# Mutating a minibinder against a NUDIX hydrolase

The target, a NUDIX family hydrolase from Lactobacillaceae or one domain of it: MIDPVFGRKDPKLDYHTRIGAYGVIPDHSGARLLILQAPNHALFLPGGGVEEGETPEVTLARELLEEFGATVHVTQKLGKSSEYFYSHHRQTAYYHPATFFVCDQLAFVQDPLETFNTLMLMPIDLAIAELKRPTHRWAVAKWLANQPKR

The starting minibinder, 77 residues long: QRDPDWDTPAGRARRERDVRKKEAEVDETEKALIELLASQPDNSPEAKARYAAMLADFRRKRKADLAQLREETGLAR

A model of the two together, with the target as the first chain:
């Protein structure tokens, strides 16, 4: 199995690597996912950049505390996918490989450290259509395909 | 990013439908958040205060976003 790659590497550019870790986190009903909305209204799975010395699991746990004041239990490593993209705002080319996890037991245990984002609970089909990153859309679609039929 | 139909009845009707759809999505998300917070295992007074603050913050941000949207689309109430 080859991990999906989105976007196209331009051999003329020097890419900065930003390794990510993210969670597919259904609510109790299983019908909605926990989603982060940035101030510019872009939608992302919870998670973020892996920092020096962190595993992807540690990164996800840290980001959930920062973004939502939340803890989860990781039930599965769903997979990996990556994206090549150019940020015109930062004038920088990025290679953005990410690991995705399935989580349950979402609990809000403290105040979040970051208050500029908004917590969203989105129906699965809407998340697949509207998440900003193709890697995030892929992860939700892969998770959904693994679910028992209803 | 002005719709070329901005000043027509059809353009206004489209903007109104889109705004009402966004408002309904906010209402549904609020209901879902209330249910999620009600299902949390910790019922201590400190936890309940945290849940109330989360809901209040959501409401504040969404009210501001919807007001901005109506201003930007020429549909301010």
């Amino acid at each position: 199995m080859i991990d999906p790659v989105f976007g196209r590497k331009d051999p003329k550019l020097d890419y900065h690597t930003r390794i990510g870790a993210y969670g597919v986190i259904p609510d109790h009903s299983g019908a909605r996912l926990l989603i982060l909305q940035a101030p510019n209204h872009a939608l992302f799975l919870p998670g973020g950049g892996v920092e020096e010395g962190e595993t992807p699991e540690v990164t996800l746990a840290r980001e959930l505390l920062e973004e939502f004041g939340a803890t989860v239990h990781v039930t599965q490593k769903l997979g990996k996918s990556s994206e090549y993209f150019y940020s015109h705002h930062r004038q920088t080319a990025y290679y953005h490989p990410a690991t995705f996890f399935v989580c349950d037991q979402l609990a809000f245990v403290q105040d979040p450290l970051e208050t500029f984002n908004t917590l969203m609970l989105m129906p699965i089909d809407l998340a697949i259509a509207e998440l900003k990153r193709p890697t995030h859309r892929w992860a939700v679609a892969k998770w959904l395909a693994n679910q028992p039929k209803r | 990013q002005r719709d070329p139909d901005w000043d027509t009845p059809a353009g206004r009707a489209r903007r109104e439908r889109d705004v009402r759809k966004k408002e309904a999505e906010v209402d549904e998300t609020e209901k879902a958040l209330i249910e999620l917070l009600a299902s949390q295992p910790d019922n201590s007074p400190e936890a309940k205060a945290r849940y109330a603050a989360m809901l209040a913050d959501f409401r504040r941000k969404r009210k501001a976003d919807l007001a901005q949207l109506r201003e930007e689309t020429g549909l301010a109430r």

The site consists largely of target strands and loops. Binder helix 1 lies against the target's hydrophobic Leu106, Phe108, Met120 and Leu121, while helix 2 runs from Phe108 toward a more polar region around target Gln37, His41 and Thr118. All structures and binding effects described here are computed, not measured. Each trial mutates the parent sequence, meaning the best design so far, and is compared with it.

## Trial 1: E28D/N43T

With E28D/N43T, predicted binding is far weaker, and the binder cannot be placed reliably. In the parent sequence, Glu28 only grazes target Arg32, and Asn43, in the binder's loop, has no lasting contact with the target. The contacts do not explain so large a loss.

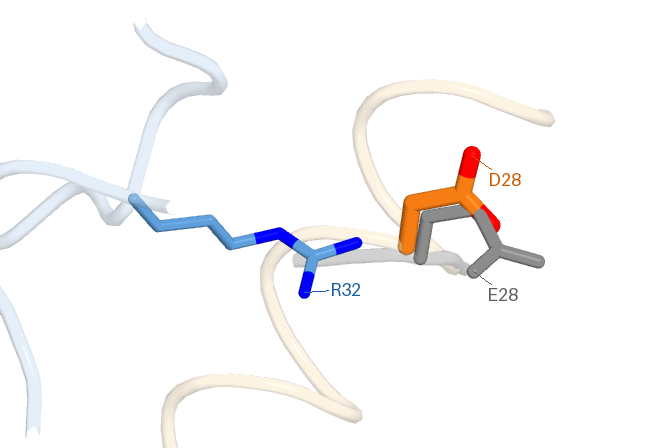
E28D near target Arg32, overlaid on the parent's pose, with the old side chain gray, the new one orange and the target blue. These views use one predicted model apiece and draw its polar contacts as dashes; the discussion ignores those that don't recur across predictions.

## Trial 2: L37F/Q40Y

L37F/Q40Y underperforms badly in silico, leaving the binding mode uncertain. Binder Leu37 originally rests on target Phe108, while Gln40 hydrogen-bonds from the loop to the backbone of target Leu106 and Phe108. Two added aromatic rings may crowd this patch.

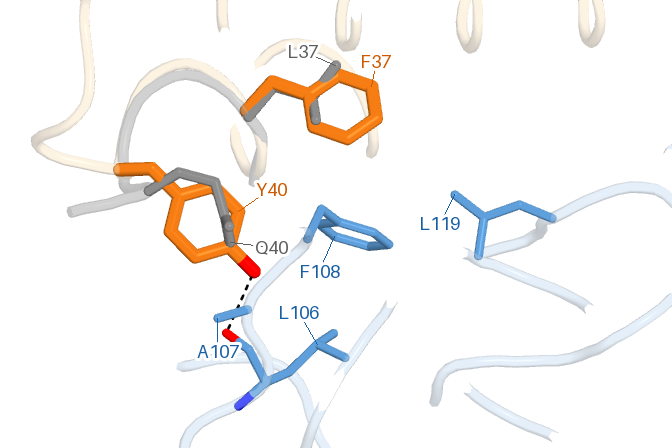
L37F/Q40Y with target Leu106, Ala107, Phe108 and Leu119.

## Trial 3: Q40Y/R50F/F58D

Q40Y/R50F/F58D is expected to reduce affinity sharply, and no dependable complex emerges. It replaces two binder side chains that hydrogen-bond to the backbone of target Phe108, Gln40 and Arg50. It also puts a charge where binder Phe58 brushes target Thr118 and Leu119. Any of these changes could contribute.

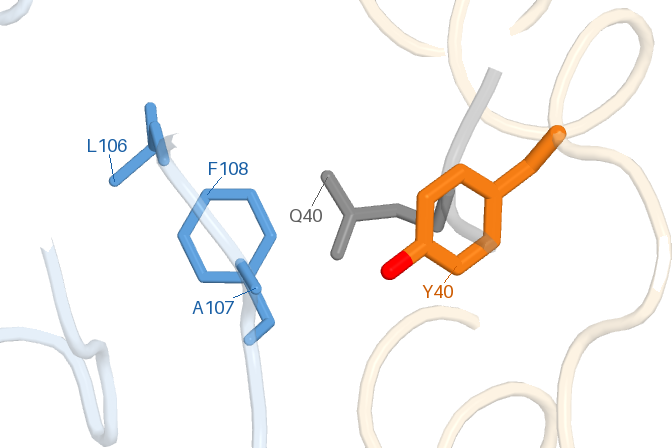
Q40Y overlaid on the parent's pose, beside target Leu106, Ala107 and Phe108.

## Trial 4: D18E/E28D/K31P

With D18E/E28D/K31P, predicted binding is far stronger, and this variant becomes the parent sequence. Binder positions 18 and 31 have no persistent target contact before or after, and position 28 still only grazes target Arg32.

The gains lie elsewhere on helix 1: Lys21 forms a salt bridge with target Glu130, Glu25 meets target Leu126, and Val26 meets target Met120. On helix 2, Arg62 loses its hydrogen bond to target Gln37. Proline often bends a helix, so Pro31 may bring this stretch closer, but its effect is not isolated.

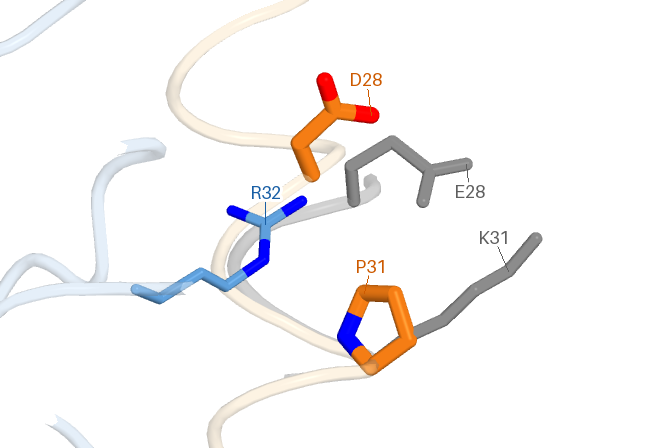
E28D and K31P with target Arg32.

## Trial 5: K22M/E25M

K22M/E25M outperforms the parent sequence in silico and is carried forward. Binder Glu25 sits against target Leu126, close to the like charge of target Glu130. Met25 removes that charge and packs against both Leu43 and Leu126 of the target.

Binder position 22 trades a salt bridge with Glu130 for glancing contacts, and hydrogen bonds from binder Arg50 to target Val109 and binder Asp65 to target Gln37 disappear. A better hydrophobic match, with binder Lys21 now packed against Glu130, plausibly outweighs these losses.

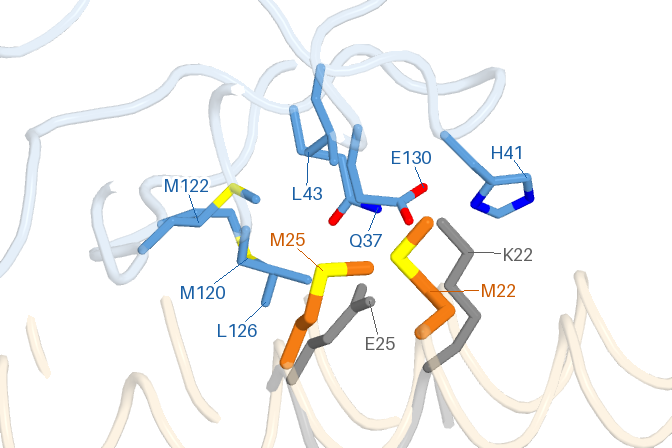
K22M/E25M among target residues including His41, Leu43, Leu126 and Glu130.

## Trial 6: L36K/L37M/F58L

L36K/L37M/F58L scores far below the parent sequence and yields no trustworthy model of the complex. Binder Leu36 normally nestles among target His28, Leu106, Phe108 and Leu121, a mostly nonpolar setting where burying lysine is probably costly. The other mutations alter side chains resting on target Phe108 and Thr118 and may share the blame.

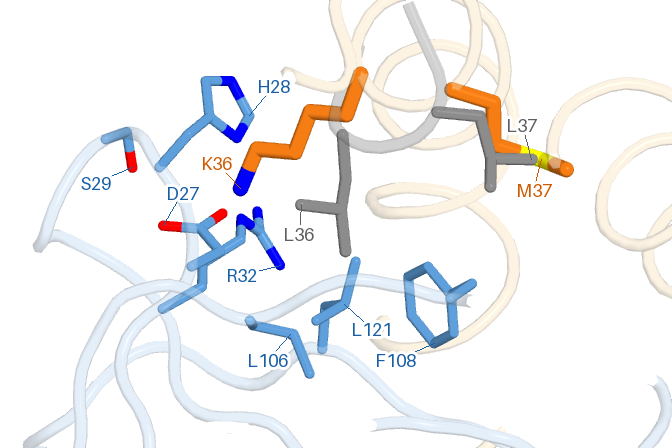
L36K and L37M overlaid on the parent's pose, near target His28, Leu106, Phe108 and Leu121.

## Trial 7: Y51F/D65T

Y51F/D65T leaves predicted binding about the same and is not kept. Either ring at binder position 51 only skims target Phe108. Binder Thr65 lacks the hydrogen bond that Asp65 makes to target Thr118, while binder Arg50 regains one to the backbone of target Val109, perhaps compensating.

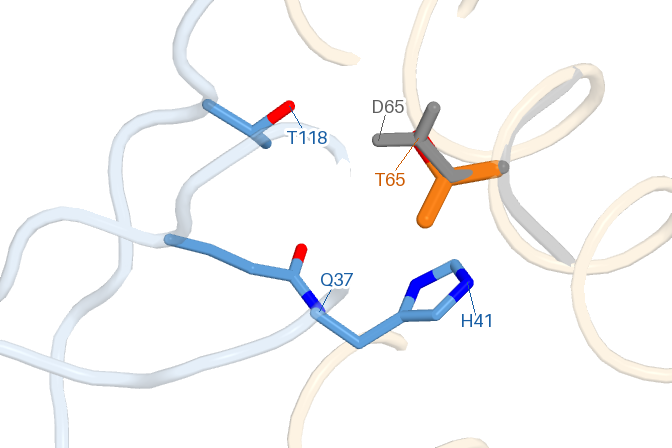
D65T with target Gln37, His41 and Thr118.

## Trial 8: T29M/L37M/K61R

T29M/L37M/K61R is expected to hurt greatly, and the binder's placement becomes unclear. In the parent sequence, Thr29 fits against target Met120 and Leu121 and hydrogen-bonds to the latter's backbone. Methionine is longer and has no hydroxyl. Arginine may also fit poorly where binder Lys61 bonds to the backbone of target Thr115 and Asn117. Neither effect can be separated from that of L37M beside target Phe108.

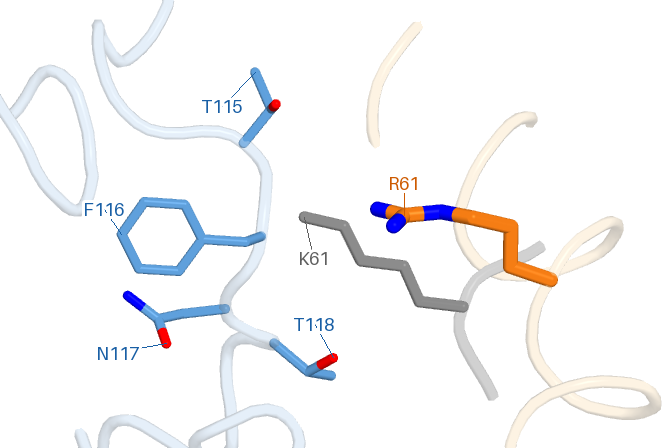
K61R overlaid on the parent's pose, with target Thr115 through Thr118.

## Trial 9: M25V/L69H

M25V/L69H underperforms in silico and is set aside. Binder Val25 keeps the contact with target Leu126 and adds Met120 and Met122, but loses target Leu43. Binder His69 lies against target His41, as Leu69 does. Valine's shorter reach and lower helix propensity, or histidine's polarity, could account for the decline.

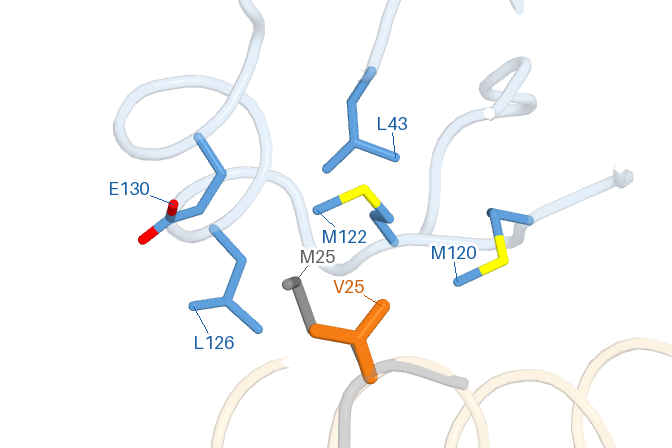
M25V with target Leu43, Met120, Met122 and Leu126.

## Trial 10: L33K/L69F

Predicted binding is much weaker for L33K/L69F, which has no well-defined docking position. Binder Leu33 ordinarily covers target Leu119 and Leu121, so lysine probably brings a charge into a hydrophobic contact. The larger Phe69, replacing a binder leucine next to target His41, may add to the cost.

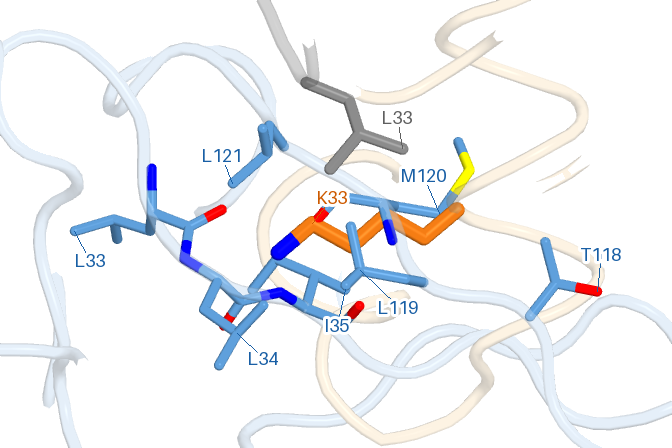
L33K overlaid on the parent's pose, near target Leu119, Met120 and Leu121.

## Trial 11: D65S

D65S scores about level with the parent sequence, which is retained. The binder exchanges a hydrogen bond to target Thr118 for one to target His41, suggesting that this polar region does not require a negative charge.

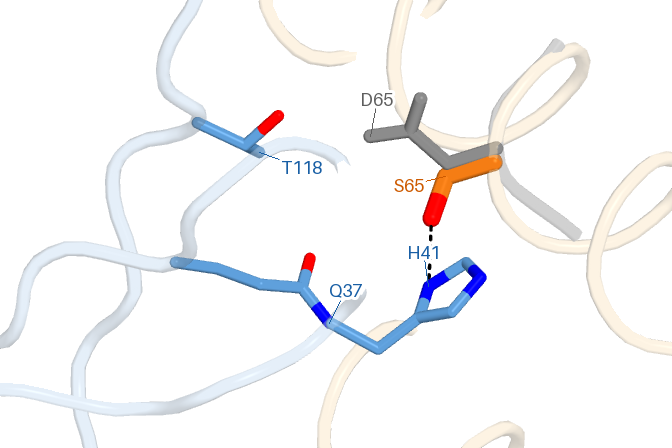
D65S with target Gln37, His41 and Thr118.

## Trial 12: M22R/D65M

M22R/D65M is expected to leave affinity essentially unchanged and is not adopted. Where binder Met22 makes only light contact, Arg22 hydrogen-bonds to target Gln37 and the backbone of target His41. Binder Met65 rests on His41 but forfeits the bond to target Thr118, and binder Arg50 again bonds to target Val109. Gains and losses may cancel.

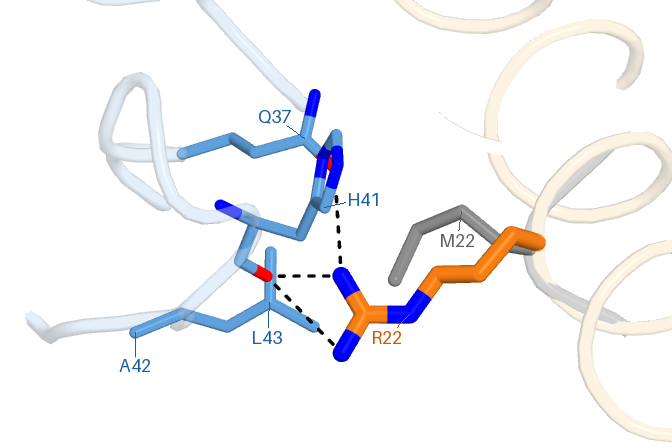
M22R with target Gln37, His41, Ala42 and Leu43.

## Trial 13: V26L

V26L is expected to enhance affinity and joins the parent sequence. Both side chains lie against target Met120, but leucine reaches farther and suits a helix better. It may also adjust how the binder sits: Met22 now packs against target His41, Asp65 hydrogen-bonds to target Gln37, and Gln68 bonds to the backbone of target Pro39.

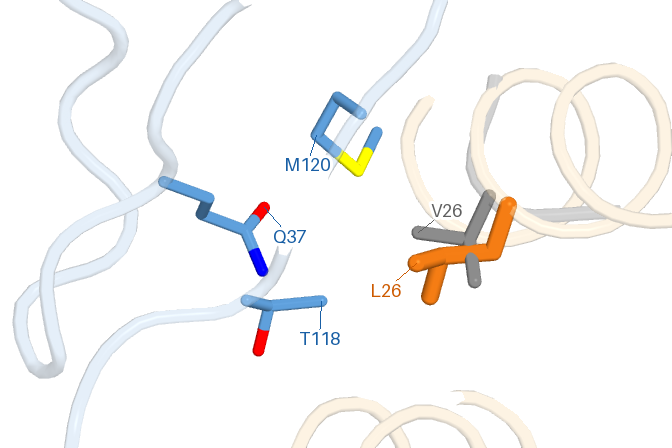
V26L with target Gln37, Thr118 and Met120.

## Trial 14: M22L/L26D

M22L/L26D scores far below the parent sequence. Binder Asp26 hardly reaches target Met120, and binder Leu22 has only a loose contact with target His41. The binder also loses Thr29's packing against target Leu121 and Asp65's bonds to target Gln37 and Thr118. A carboxylate facing methionine is a likely cause, though M22L may contribute.

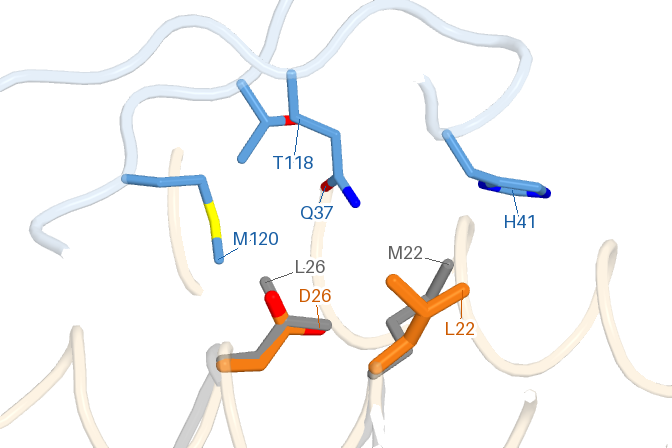
M22L/L26D with target Gln37, His41, Thr118 and Met120.

## Trial 15: Q68W

With Q68W, predicted binding is weaker. Tryptophan on binder helix 2 preserves the contact with target His41 but loses glutamine's hydrogen bond to the backbone of target Pro39. Binder Glu72 also loses its bond to His41. The added bulk apparently does not repay these polar interactions.

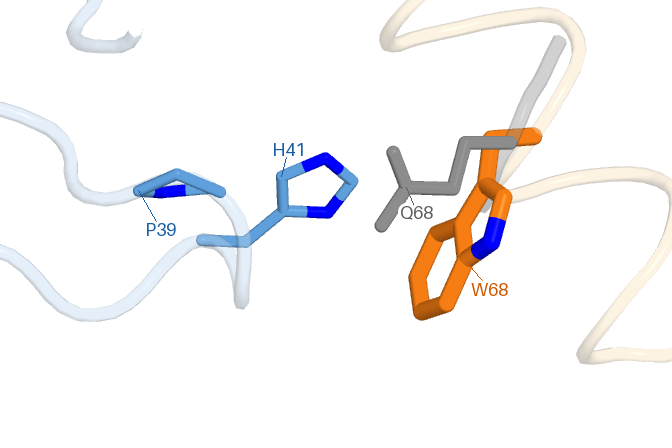
Q68W with target Pro39 and His41.

## Trial 16: D28E

The reversion D28E performs about equally in silico, so Asp28 stays. The longer glutamate turns a marginal contact with target Arg32 into a salt bridge. Such pairs often gain little because both charges must give up water, which may be the case here.

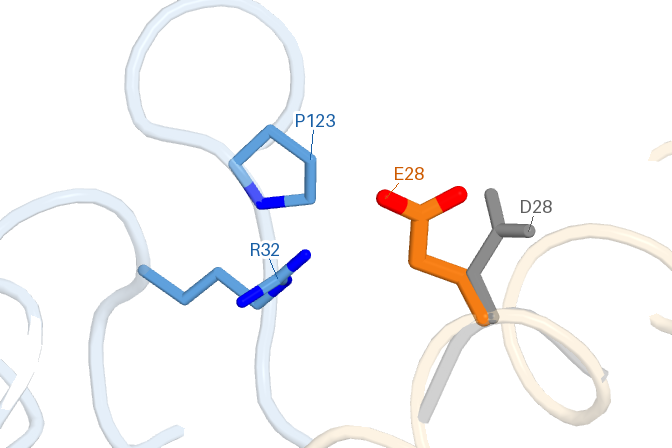
D28E with target Arg32 and Pro123.

## Trial 17: Q40I/D65S

Q40I/D65S makes little difference to predicted binding and is not kept. Binder Ile40 gives up glutamine's backbone hydrogen bonds but stays against target Phe108, which binder Arg50 now packs against too. Binder Ser65 bonds to target Gln37 and His41 rather than Gln37 and Thr118, while binder Met22 and Thr29 lose some packing. The Gln40 bonds seem dispensable, at least in this combination.

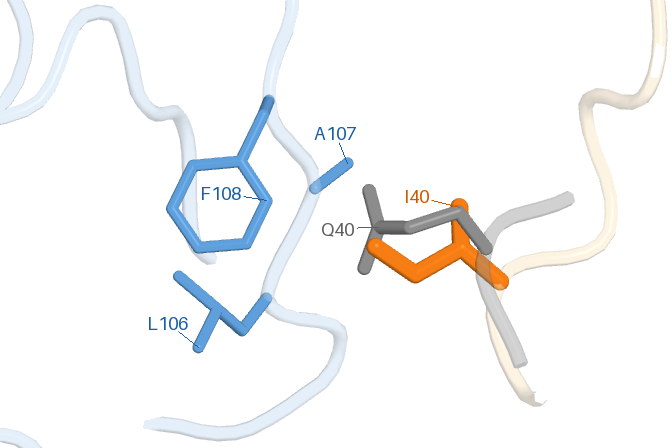
Q40I with target Leu106, Ala107 and Phe108.

## The final design

The best design comes from trial 13, carries D18E/K22M/E25M/V26L/E28D/K31P, and far outperforms the start in silico, with a confidently modelled interface.

Its sequence: QRDPDWDTPAGRARREREVRKMEAMLDDTEPALIELLASQPDNSPEAKARYAAMLADFRRKRKADLAQLREETGLAR

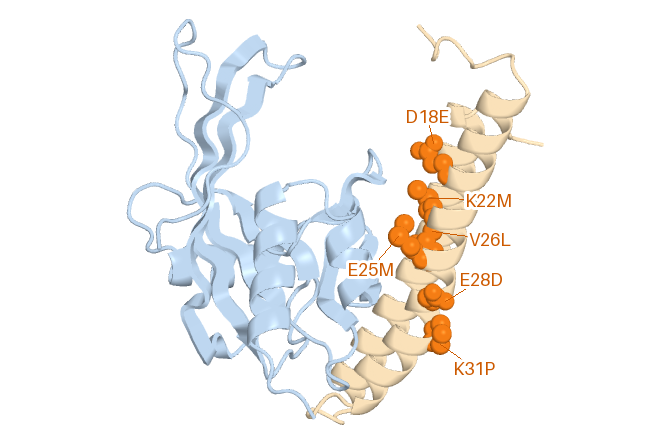
The final complex, with the target pale blue, the binder pale orange and side chains that differ from the start as orange spheres.

## What this target wants from a binder

The predictions favor a long nonpolar face on binder helix 1. Met25 and Leu26 cover target Leu43, Leu126 and Met120, while Leu33, Leu36 and Leu37 cover the patch around target Phe108 and Leu121. Between them, the small binder Thr29 bonds to the target backbone, and at one end binder Lys21 pairs with target Glu130.

On helix 2, the favored design reaches the target backbone through the hydrogen-bond donors Arg50, Lys61 and Gln68, supported by nonpolar Met54, Phe58 and Leu69. Binder position 65 accepts varied side chains, and extra polar contacts from positions 22 or 28 bring no clear predicted gain.

The predictions disfavor variants with a charge at binder position 26, 33, 36 or 58, or with tyrosine at 40, although each was tried only alongside other mutations. Tryptophan at 68 is disfavored on its own.